User: The target is a YCII-related domain-containing protein from Actinomycetes.

Target sequence: MKYLLLAYTSANTWTEEDVSAEEVQRICDFYAQFEKELTESGEWVGSEGLADPSHTRTVRKVGGAPVATDGPYVEAKETLVSFSIVDVASYDRAVEIAARVVDFTGETIEVRPVMQVDFGGDD

Starting minibinder: SYIYYVFYRVVRPASKLGLEEMLERLKKVMDTLADAGYLDNLRMFAEIAYREIDPSKYDKLIEFVENEEVIKVLKEAKAELEAQQ

Predicted structure:
């Protein structure tokens, strides 16, 4: 079953301080091994990082018509920065996978099942 | 991919940094990726940089970097993305 892993970062964890070469390598090594293990187990579907939140535009209906405005719909102190999809045997397994990332980055991950609707499928 | 996370760590404060500091931070990450053999991530990082950074500053980044593999990737990313415009 597919699960969406939504990664959020706090504004408090983003500073103007420089990232070290050692930290860059640690980040790349972690994610390379993480994705490799899940690919080998057949649990990895994919992921994408998102551009800086300043690139966000919100489209909503205003006075019966669609209107686009700059910025996110909801102002929040945590910002969505990436998403991943895993295909796993259980919700608990999806949470275990998310916990590995949370333990490494300190970022928060929301785990949500992807709806599977089959109007013409079997059982 | 996670490379957006790395880029974001560098570029989010970039509008508040001088050009030289921005170039130094970008060079450090790209040299690290090249030296560690993360070449797909290096290419993705260069493409993100091309989209996010002012074109004149991207050209200065090419001039600032000394690593030949990084220079090649920066030039290839620029050429490919310009062809799509």
């Amino acid at each position: 079953m597919k699960y969406l892993l939504l990664a959020y970062t706090s504004a408090n964890t983003w500073t103007e301080e420089d990232v070290s070469a050692e930290e860059v390598q640690r980040i790349c090594d972690f994610y390379a091994q993480f994705e490799k293990e899940l690919t080998e187990s057949g649990e990895w579907v994919g992921s994408e990082g998102l551009a800086d939140p300043s690139h966000t535009r919100t489209v909503r209906k205003v006075g019966g018509a669609p209107v686009a405005t700059d910025g996110p719909y909801v102002e929040a102190k945590e910002t969505l920065v990436s998403f991943s999809i895993v295909d796993v045997a259980s919700y608990d397994r999806a949470v275990e996978i998310a916990a590995r990332v949370v333990d490494f980055t300190g970022e928060t991950i929301e785990v949500r099942p992807v709806m599977q609707v089959d109007f013409g499928g079997d059982d | 991919s996670y490379i957006y996370y790395v880029f974001y760590r560098v570029v989010r404060p970039a509008s508040k940094l001088g050009l030289e500091e921005m170039l130094e931070r970008l060079k450090k990450v790209m040299d690290t990726l090249a030296d560690a053999g993360y070449l797909d991530n290096l290419r993705m990082f260069a493409e993100i940089a091309y989209r996010e950074i002012d074109p004149s500053k991207y050209d200065k980044l090419i001039e600032f970097v000394e690593n030949e593999e990084v220079i090649k990737v920066l030039k290839e990313a620029k050429a490919e993305l310009e062809a799509q415009q």

All structures and effects on binding discussed here are computed, not measured.

What does mutating the binder's tyrosine 38 to glycine do?

Reply: Predicted binding is essentially unchanged, so the start remains the working design. Loop residue Tyr38 rests on target Cys28, Asp29 and Ala32 and hydrogen-bonds to Asp29. Glycine gives all this up, but the binder shifts and its Ser1 gains a backbone hydrogen bond with target Glu48, perhaps compensating.

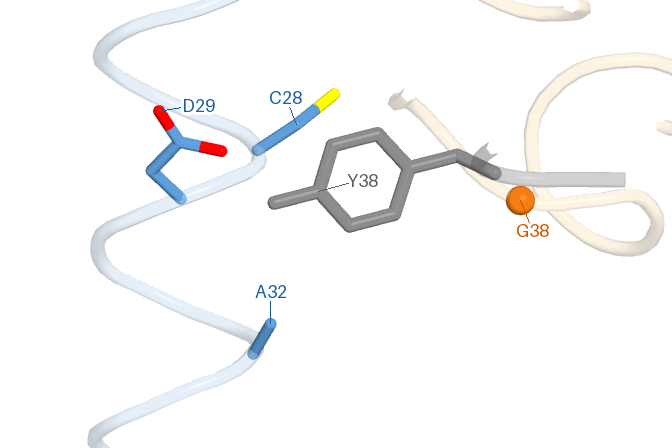
Tyrosine 38 to glycine beside target Cys28, Asp29 and Ala32, with the old side chain gray, the new residue orange and the target blue. Here and below, any dashes link polar atoms that lie close in one sampled model; the text counts only contacts that most of the models share.

User: And tyrosine 8 to isoleucine, in the first helix?

Reply: This is predicted to strengthen binding and becomes the working design. Tyr8 touches target Trp14, Asp52 and Pro53, hydrogen-bonding to Asp52, whereas isoleucine makes no lasting contact. The smaller side chain may let the helix settle differently: the binder moves, bringing its Tyr2 against target Ile27, Thr105 and Glu107.

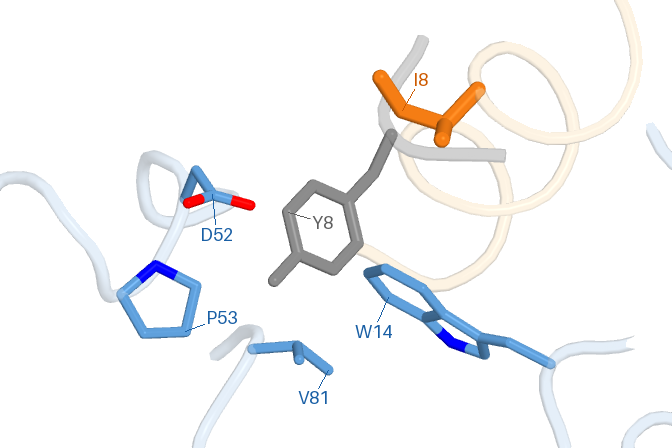
Tyrosine 8 to isoleucine near target Trp14, Asp52 and Pro53.

User: What about serine 1 to aspartate, phenylalanine 7 to threonine and arginine 25 to valine?

Reply: The mutant is predicted to bind much worse, with no reliable placement on the target. It removes Phe7's packing on target Val24 and Arg25's salt bridge to target Asp18, and adds an acidic side chain facing an acidic protein. Any of these could be responsible.

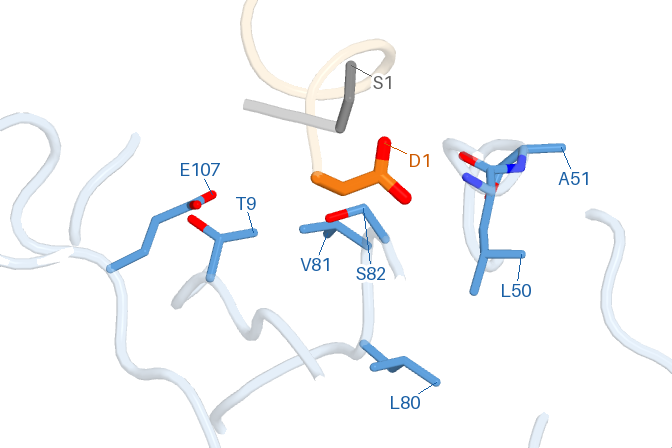
Serine 1 to aspartate, overlaid on the earlier pose, near target Leu50, Val81 and Ser82.

User: Phenylalanine 7 to leucine, glycine 18 to proline and tyrosine 38 to histidine?

Reply: Expected affinity stays about level, and the working design stands. Leu7 only grazes target Val24, though binder Val6 now packs there. Loop position 18 stays off the interface. His38 keeps tyrosine's contact with target Cys28 and hydrogen bond to Asp29, but misses Ala32.

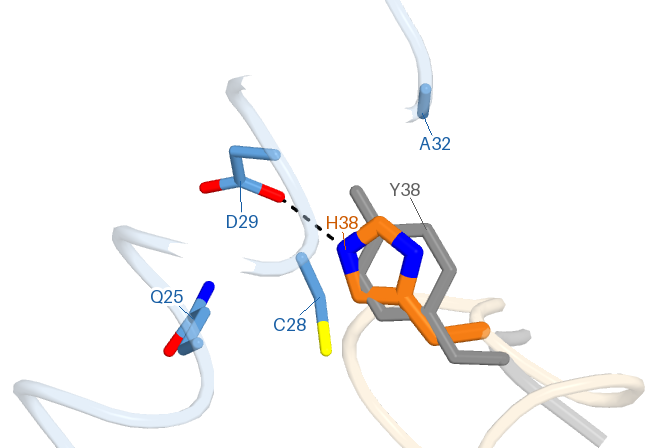
Tyrosine 38 to histidine beside target Cys28, Asp29 and Ala32.

User: How about tyrosine 2 to phenylalanine?

Reply: No real change in binding is predicted, so tyrosine stays. Either ring lies against target Ile27, Tyr31, Thr105 and Glu107, suggesting that the hydroxyl adds little in this pose.

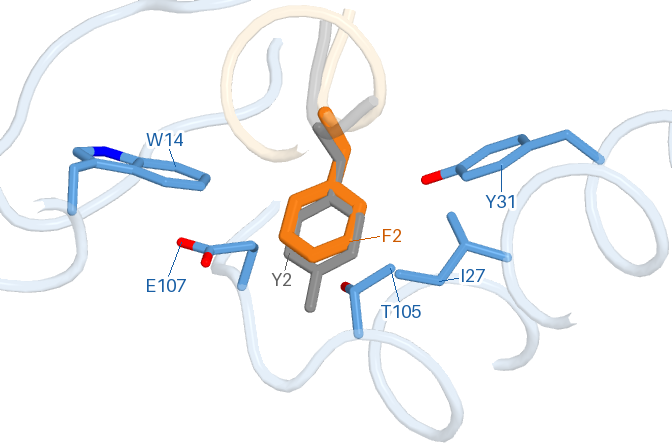
Tyrosine 2 to phenylalanine among target Ile27, Tyr31, Thr105 and Glu107.

User: Isoleucine 3 to valine with glutamate 68 to proline?

Reply: The pair is expected to reduce affinity sharply. Ile3 lies on target Cys28 and Tyr31, while valine reaches neither, and the binder shifts, pulling its Tyr2 off target Ile27, Thr105 and Glu107. Position 68 is away from the interface, but proline could disrupt its helix, so valine need not be the cause.

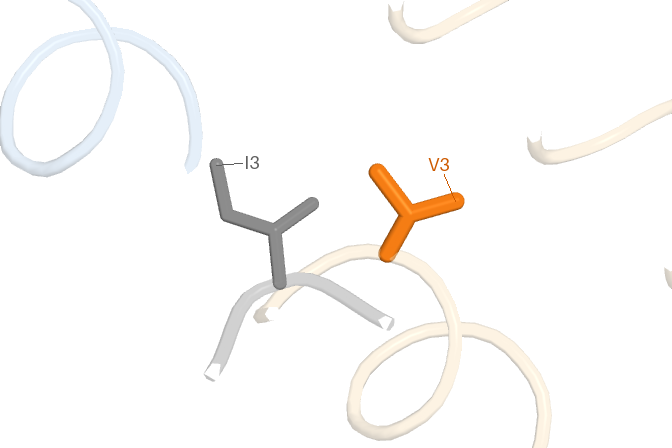
Isoleucine 3 to valine, with the old binder overlaid on the new pose and no target residue near enough to draw.

User: And tyrosine 38 to histidine alone?

Reply: It is predicted to impair binding severely, and no dependable pose emerges. Tyrosine's larger ring spans target Cys28, Asp29 and Ala32, but losing it is a poor explanation, since glycine in the starting design and histidine alongside other mutations are both tolerated.

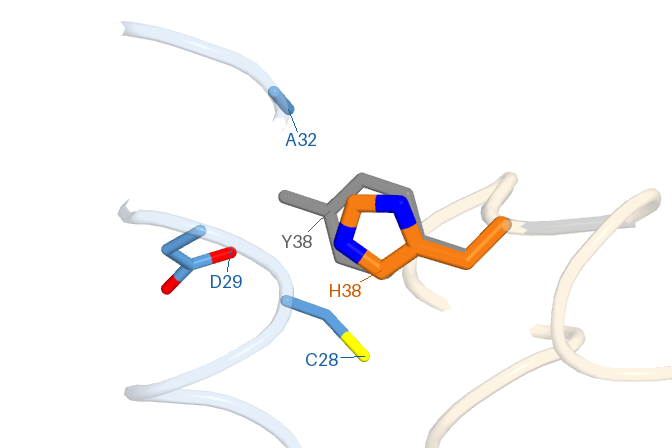
Tyrosine 38 to histidine, overlaid on the earlier pose, by target Cys28, Asp29 and Ala32.

User: What if that mutation joins arginine 12 to lysine and proline 13 to tyrosine?

Reply: Together they are predicted to improve binding, and all three enter the working design. In the first helix, Lys12 forms a salt bridge with target Asp52, which arginine only brushes. Tyr13 lies against target Glu17 and Asp18, on a loop that proline hardly reaches. His38 hydrogen-bonds to target Asp29.

Elsewhere, binder Arg9 pairs with target Glu17, and binder Ser1 forms the backbone hydrogen bond with target Glu48. Positive charges suit this acidic surface, though no single mutation can be credited.

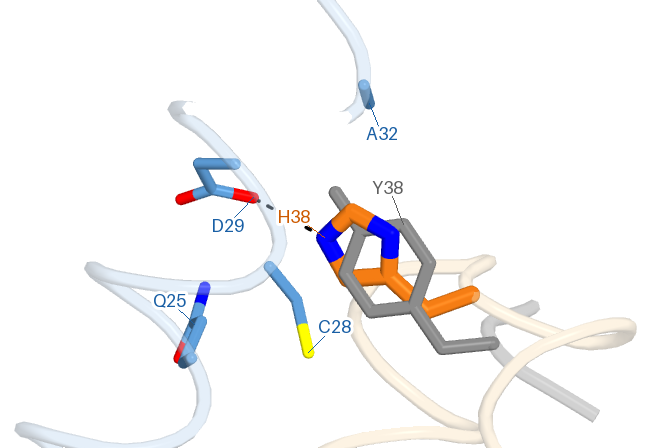
Tyrosine 38 to histidine near target Gln25, Cys28, Asp29 and Ala32.

User: What does valine 10 to isoleucine do?

Reply: It is predicted to weaken binding, so valine stays. Both residues touch target Val19, but the salt bridges from binder Arg9 to target Glu17 and binder Lys28 to target Glu22 disappear. The fit here may be so particular that even a similar side chain disturbs its neighbors.

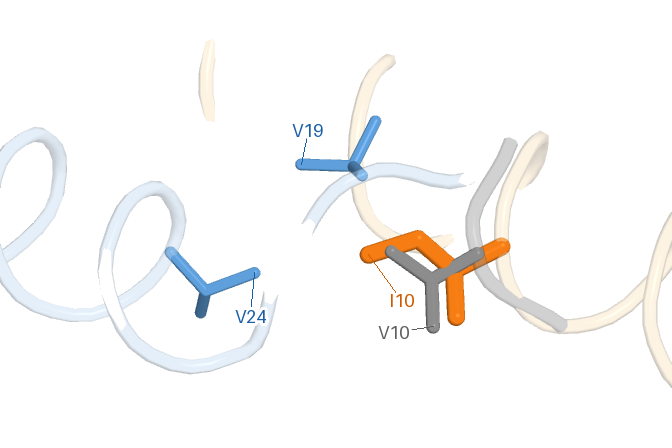
Valine 10 to isoleucine next to target Val19 and Val24.

User: Isoleucine 3 to valine, tyrosine 4 to glutamate and isoleucine 8 to leucine?

Reply: This mutant is predicted to bind about as well, and is not carried forward. Val3 keeps target Tyr31 but loses Cys28. Where Tyr4 covers target Gly49 and Leu50, glutamate hydrogen-bonds to the Gly49 backbone while approaching the like charge of Glu48, effects that may cancel. Position 8 trades target Ala51 for Asp52.

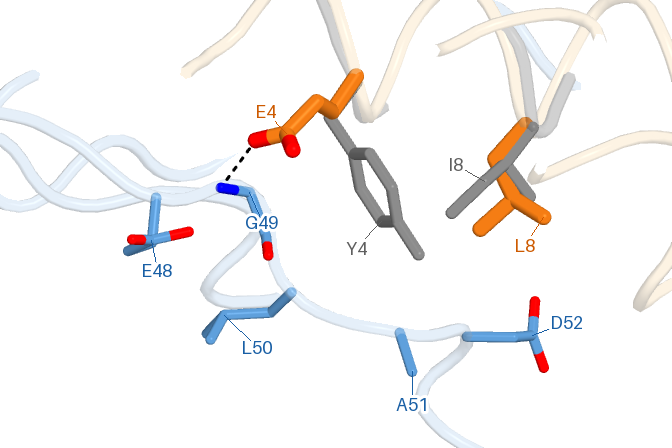
Isoleucine 8 to leucine and tyrosine 4 to glutamate along target Glu48 to Asp52.

User: And isoleucine 3 to valine with arginine 25 to lysine?

Reply: These are expected to enhance affinity, making this the working design. Val3 again holds target Tyr31 without Cys28. In the second helix, Lys25 preserves arginine's salt bridge to target Asp18 and adds a hydrogen bond to the Val19 backbone. That extra hold on the loop plausibly helps, though neither mutation is tested alone.

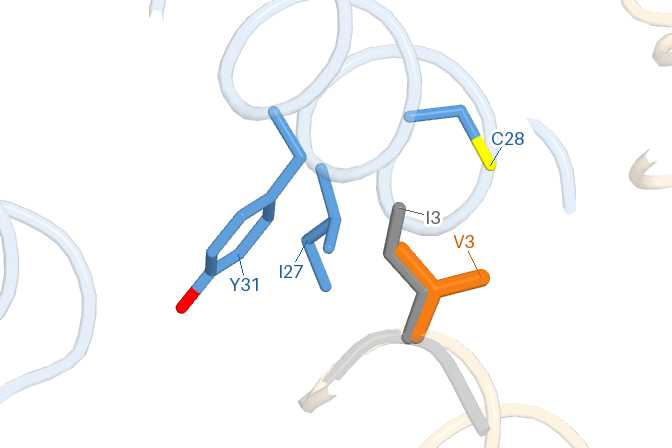
Isoleucine 3 to valine beside target Ile27, Cys28 and Tyr31.

User: Valine 6 to threonine, valine 10 to proline and lysine 16 to glutamine?

Reply: Binding is predicted to weaken greatly. Thr6 keeps target Ile27 and adds Val24, but puts a hydroxyl among nonpolar groups. Pro10 still touches target Val19, yet may kink the main binding helix. Position 16 skims target Thr15 either way. Binder Ser1 and Tyr2 also lose their hydrogen bonds to target Glu48 and Glu107.

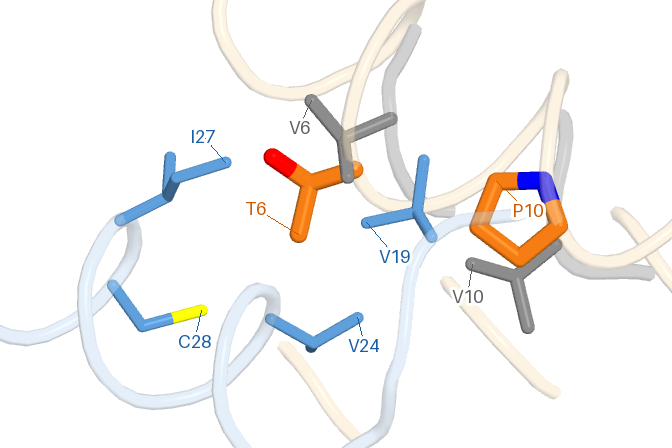
Valine 6 to threonine and valine 10 to proline by target Val19, Val24 and Ile27.

User: What about valine 3 to leucine with tyrosine 5 to glycine?

Reply: A large drop in affinity is expected. Tyr5 packs against target Thr9, Trp14 and Val81 and hydrogen-bonds to Thr9 and Thr13, while glycine scarcely reaches Trp14 and tends to loosen helices. That seems the likelier cause, although Leu3 also leaves target Tyr31 for Ile27 and Cys28.

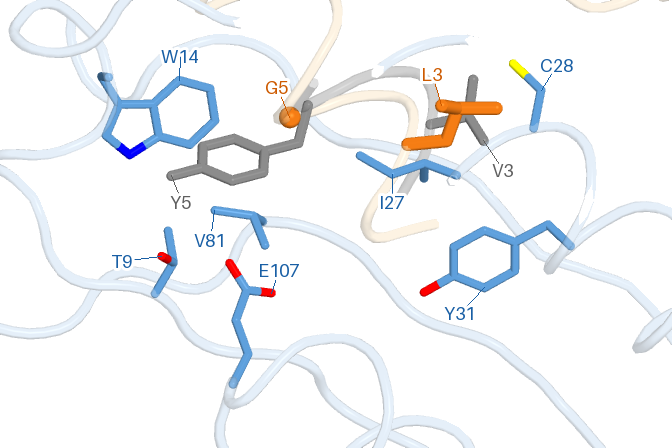
Tyrosine 5 to glycine and valine 3 to leucine near target Thr9, Trp14, Ile27 and Tyr31.

User: Valine 3 to alanine, tyrosine 13 to valine and lysine 28 to arginine?

Reply: The mutant is predicted to bind worse. Alanine keeps only a faint touch on target Tyr31, and Val13 contacts target Thr15 and Asp18 but loses Glu17, as does binder Arg9. Arg28 retains lysine's salt bridge to target Glu22, so the two smaller side chains look more suspect.

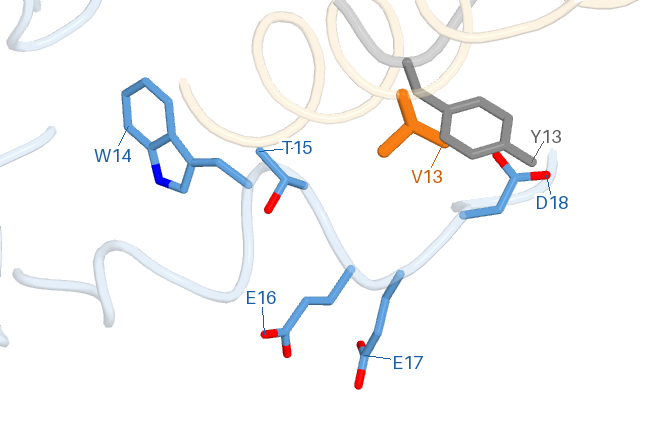
Tyrosine 13 to valine along target Trp14 to Asp18.

User: Tyrosine 2 to histidine and leucine 33 to arginine?

Reply: They are predicted to impair binding heavily. His2 keeps target Tyr31 but abandons Thr105 and Glu107, including Tyr2's hydrogen bond to Glu107, and bonds to Ser82 and Ser84 instead. In the second helix, Leu33 covers target Val24 and Cys28, whereas arginine keeps only Cys28 and brings charge to a nonpolar patch. Both may contribute.

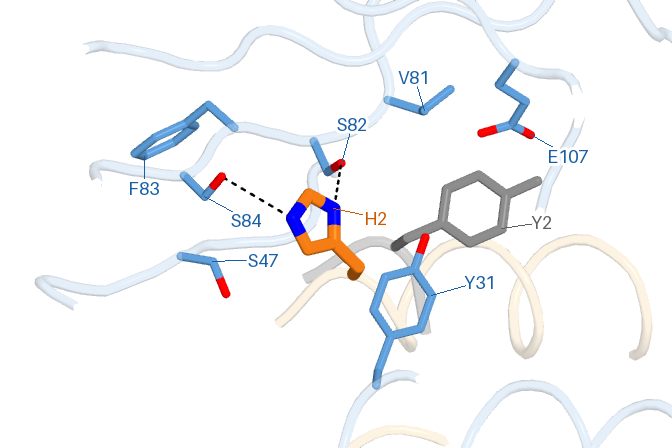
Tyrosine 2 to histidine among target Tyr31, Ser82, Ser84 and Glu107.

User: How does valine 10 to glutamine with lysine 28 to arginine fare?

Reply: It is expected to reduce affinity, even though Gln10 adds hydrogen bonds to the backbone of target Glu17 and Val19. Arg28 stays on target Ala21 but loses the Glu22 salt bridge, and binder Leu33 leaves target Val24. The new bonds apparently do not repay these losses.

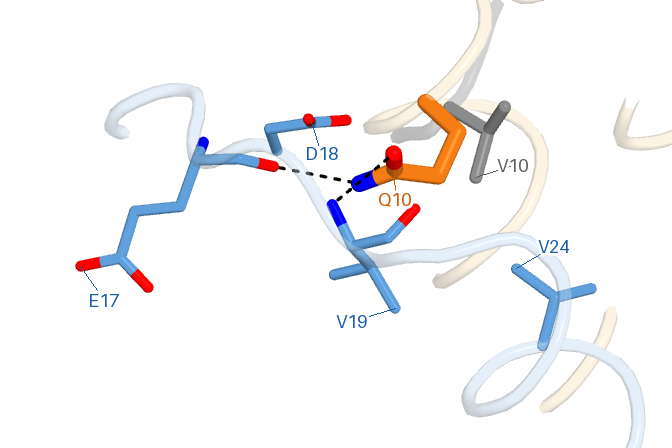
Valine 10 to glutamine beside target Glu17, Asp18 and Val19.

User: Tyrosine 4 to leucine, valine 10 to tryptophan and lysine 16 to tyrosine?

Reply: This mutant is predicted to bind far worse. Leu4 keeps target Gly49 but loses Leu50, and Tyr16 loses the light touch on target Thr15. Trp10 remains on target Val19, where its bulk may displace the binder: hydrogen bonds from binder Tyr2, Tyr5 and Lys25 are lost.

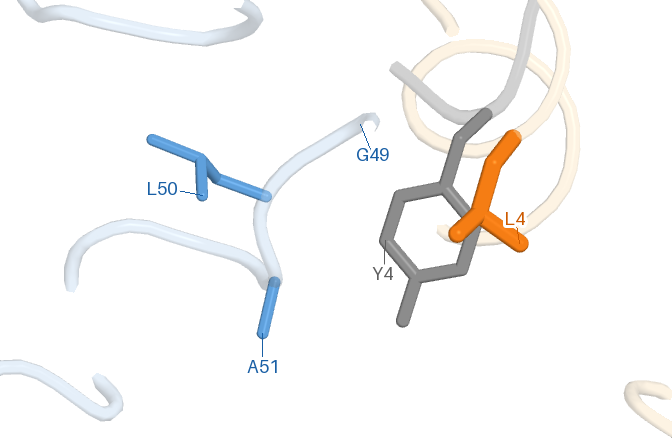
Tyrosine 4 to leucine over target Gly49, Leu50 and Ala51.

User: And tyrosine 2 to isoleucine, arginine 9 to aspartate and valine 10 to isoleucine?

Reply: Weaker binding is predicted. Ile2 gains target Ile27 but loses Tyr31 and the hydrogen bond to Glu107. Asp9 bonds to the backbone of target Glu16, but sacrifices arginine's salt bridge with Glu17 and puts negative charge against an acidic loop. Ile10, still on target Val19, is already unfavorable alone, leaving the others' share uncertain.

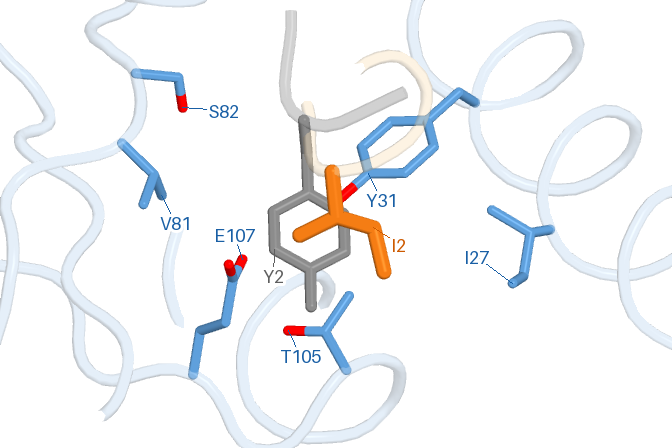
Tyrosine 2 to isoleucine among target Ile27, Tyr31, Thr105 and Glu107.

User: Which design is best overall?

Reply: The working design, which carries isoleucine 3 to valine, tyrosine 8 to isoleucine, arginine 12 to lysine, proline 13 to tyrosine, arginine 25 to lysine and tyrosine 38 to histidine. It is predicted to bind far better than the start, with a confidently modelled interface.

Final sequence: SYVYYVFIRVVKYASKLGLEEMLEKLKKVMDTLADAGHLDNLRMFAEIAYREIDPSKYDKLIEFVENEEVIKVLKEAKAELEAQQ

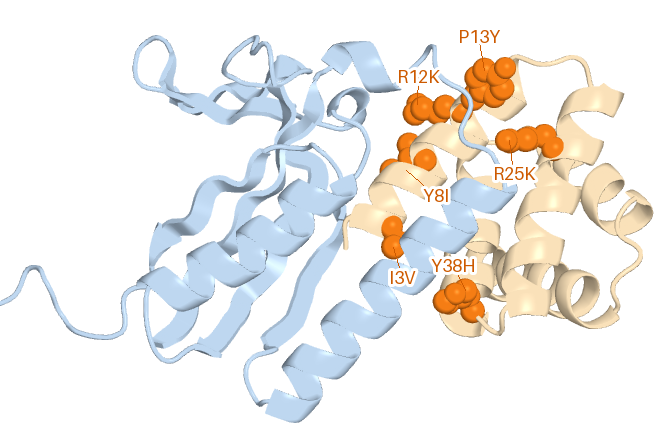
The final complex, with the target pale blue, the binder pale orange and side chains that differ from the start as orange spheres.

User: So what does this target want from a binder?

Reply: The predictions favor a first helix rich in aromatic and nonpolar side chains: a tyrosine or phenylalanine ring at position 2 against target Tyr31, Thr105 and Glu107, tyrosine at 5 by target Thr9 and Trp14, and valine at 10 on target Val19. Binder Val3, Val6, Phe7 and Leu33 cover the target helix from Val24 to Tyr31, while aliphatic side chains suit position 8.

Around this core they favor positive charges meeting the target's acidic residues: binder Arg9 with Glu17, Lys12 with Asp52, Lys25 with Asp18 and Lys28 with Glu22. Binder Tyr13 lies along the acidic loop and Ser1 bonds to the backbone of target Glu48. His38 reaches target Asp29, but is tolerated only alongside other mutations.

The predictions argue against replacing Val10 and, less certainly because those mutations come in groups, against proline or glycine within helices, polar groups on the nonpolar patch, and removing positive charge near the acidic loop.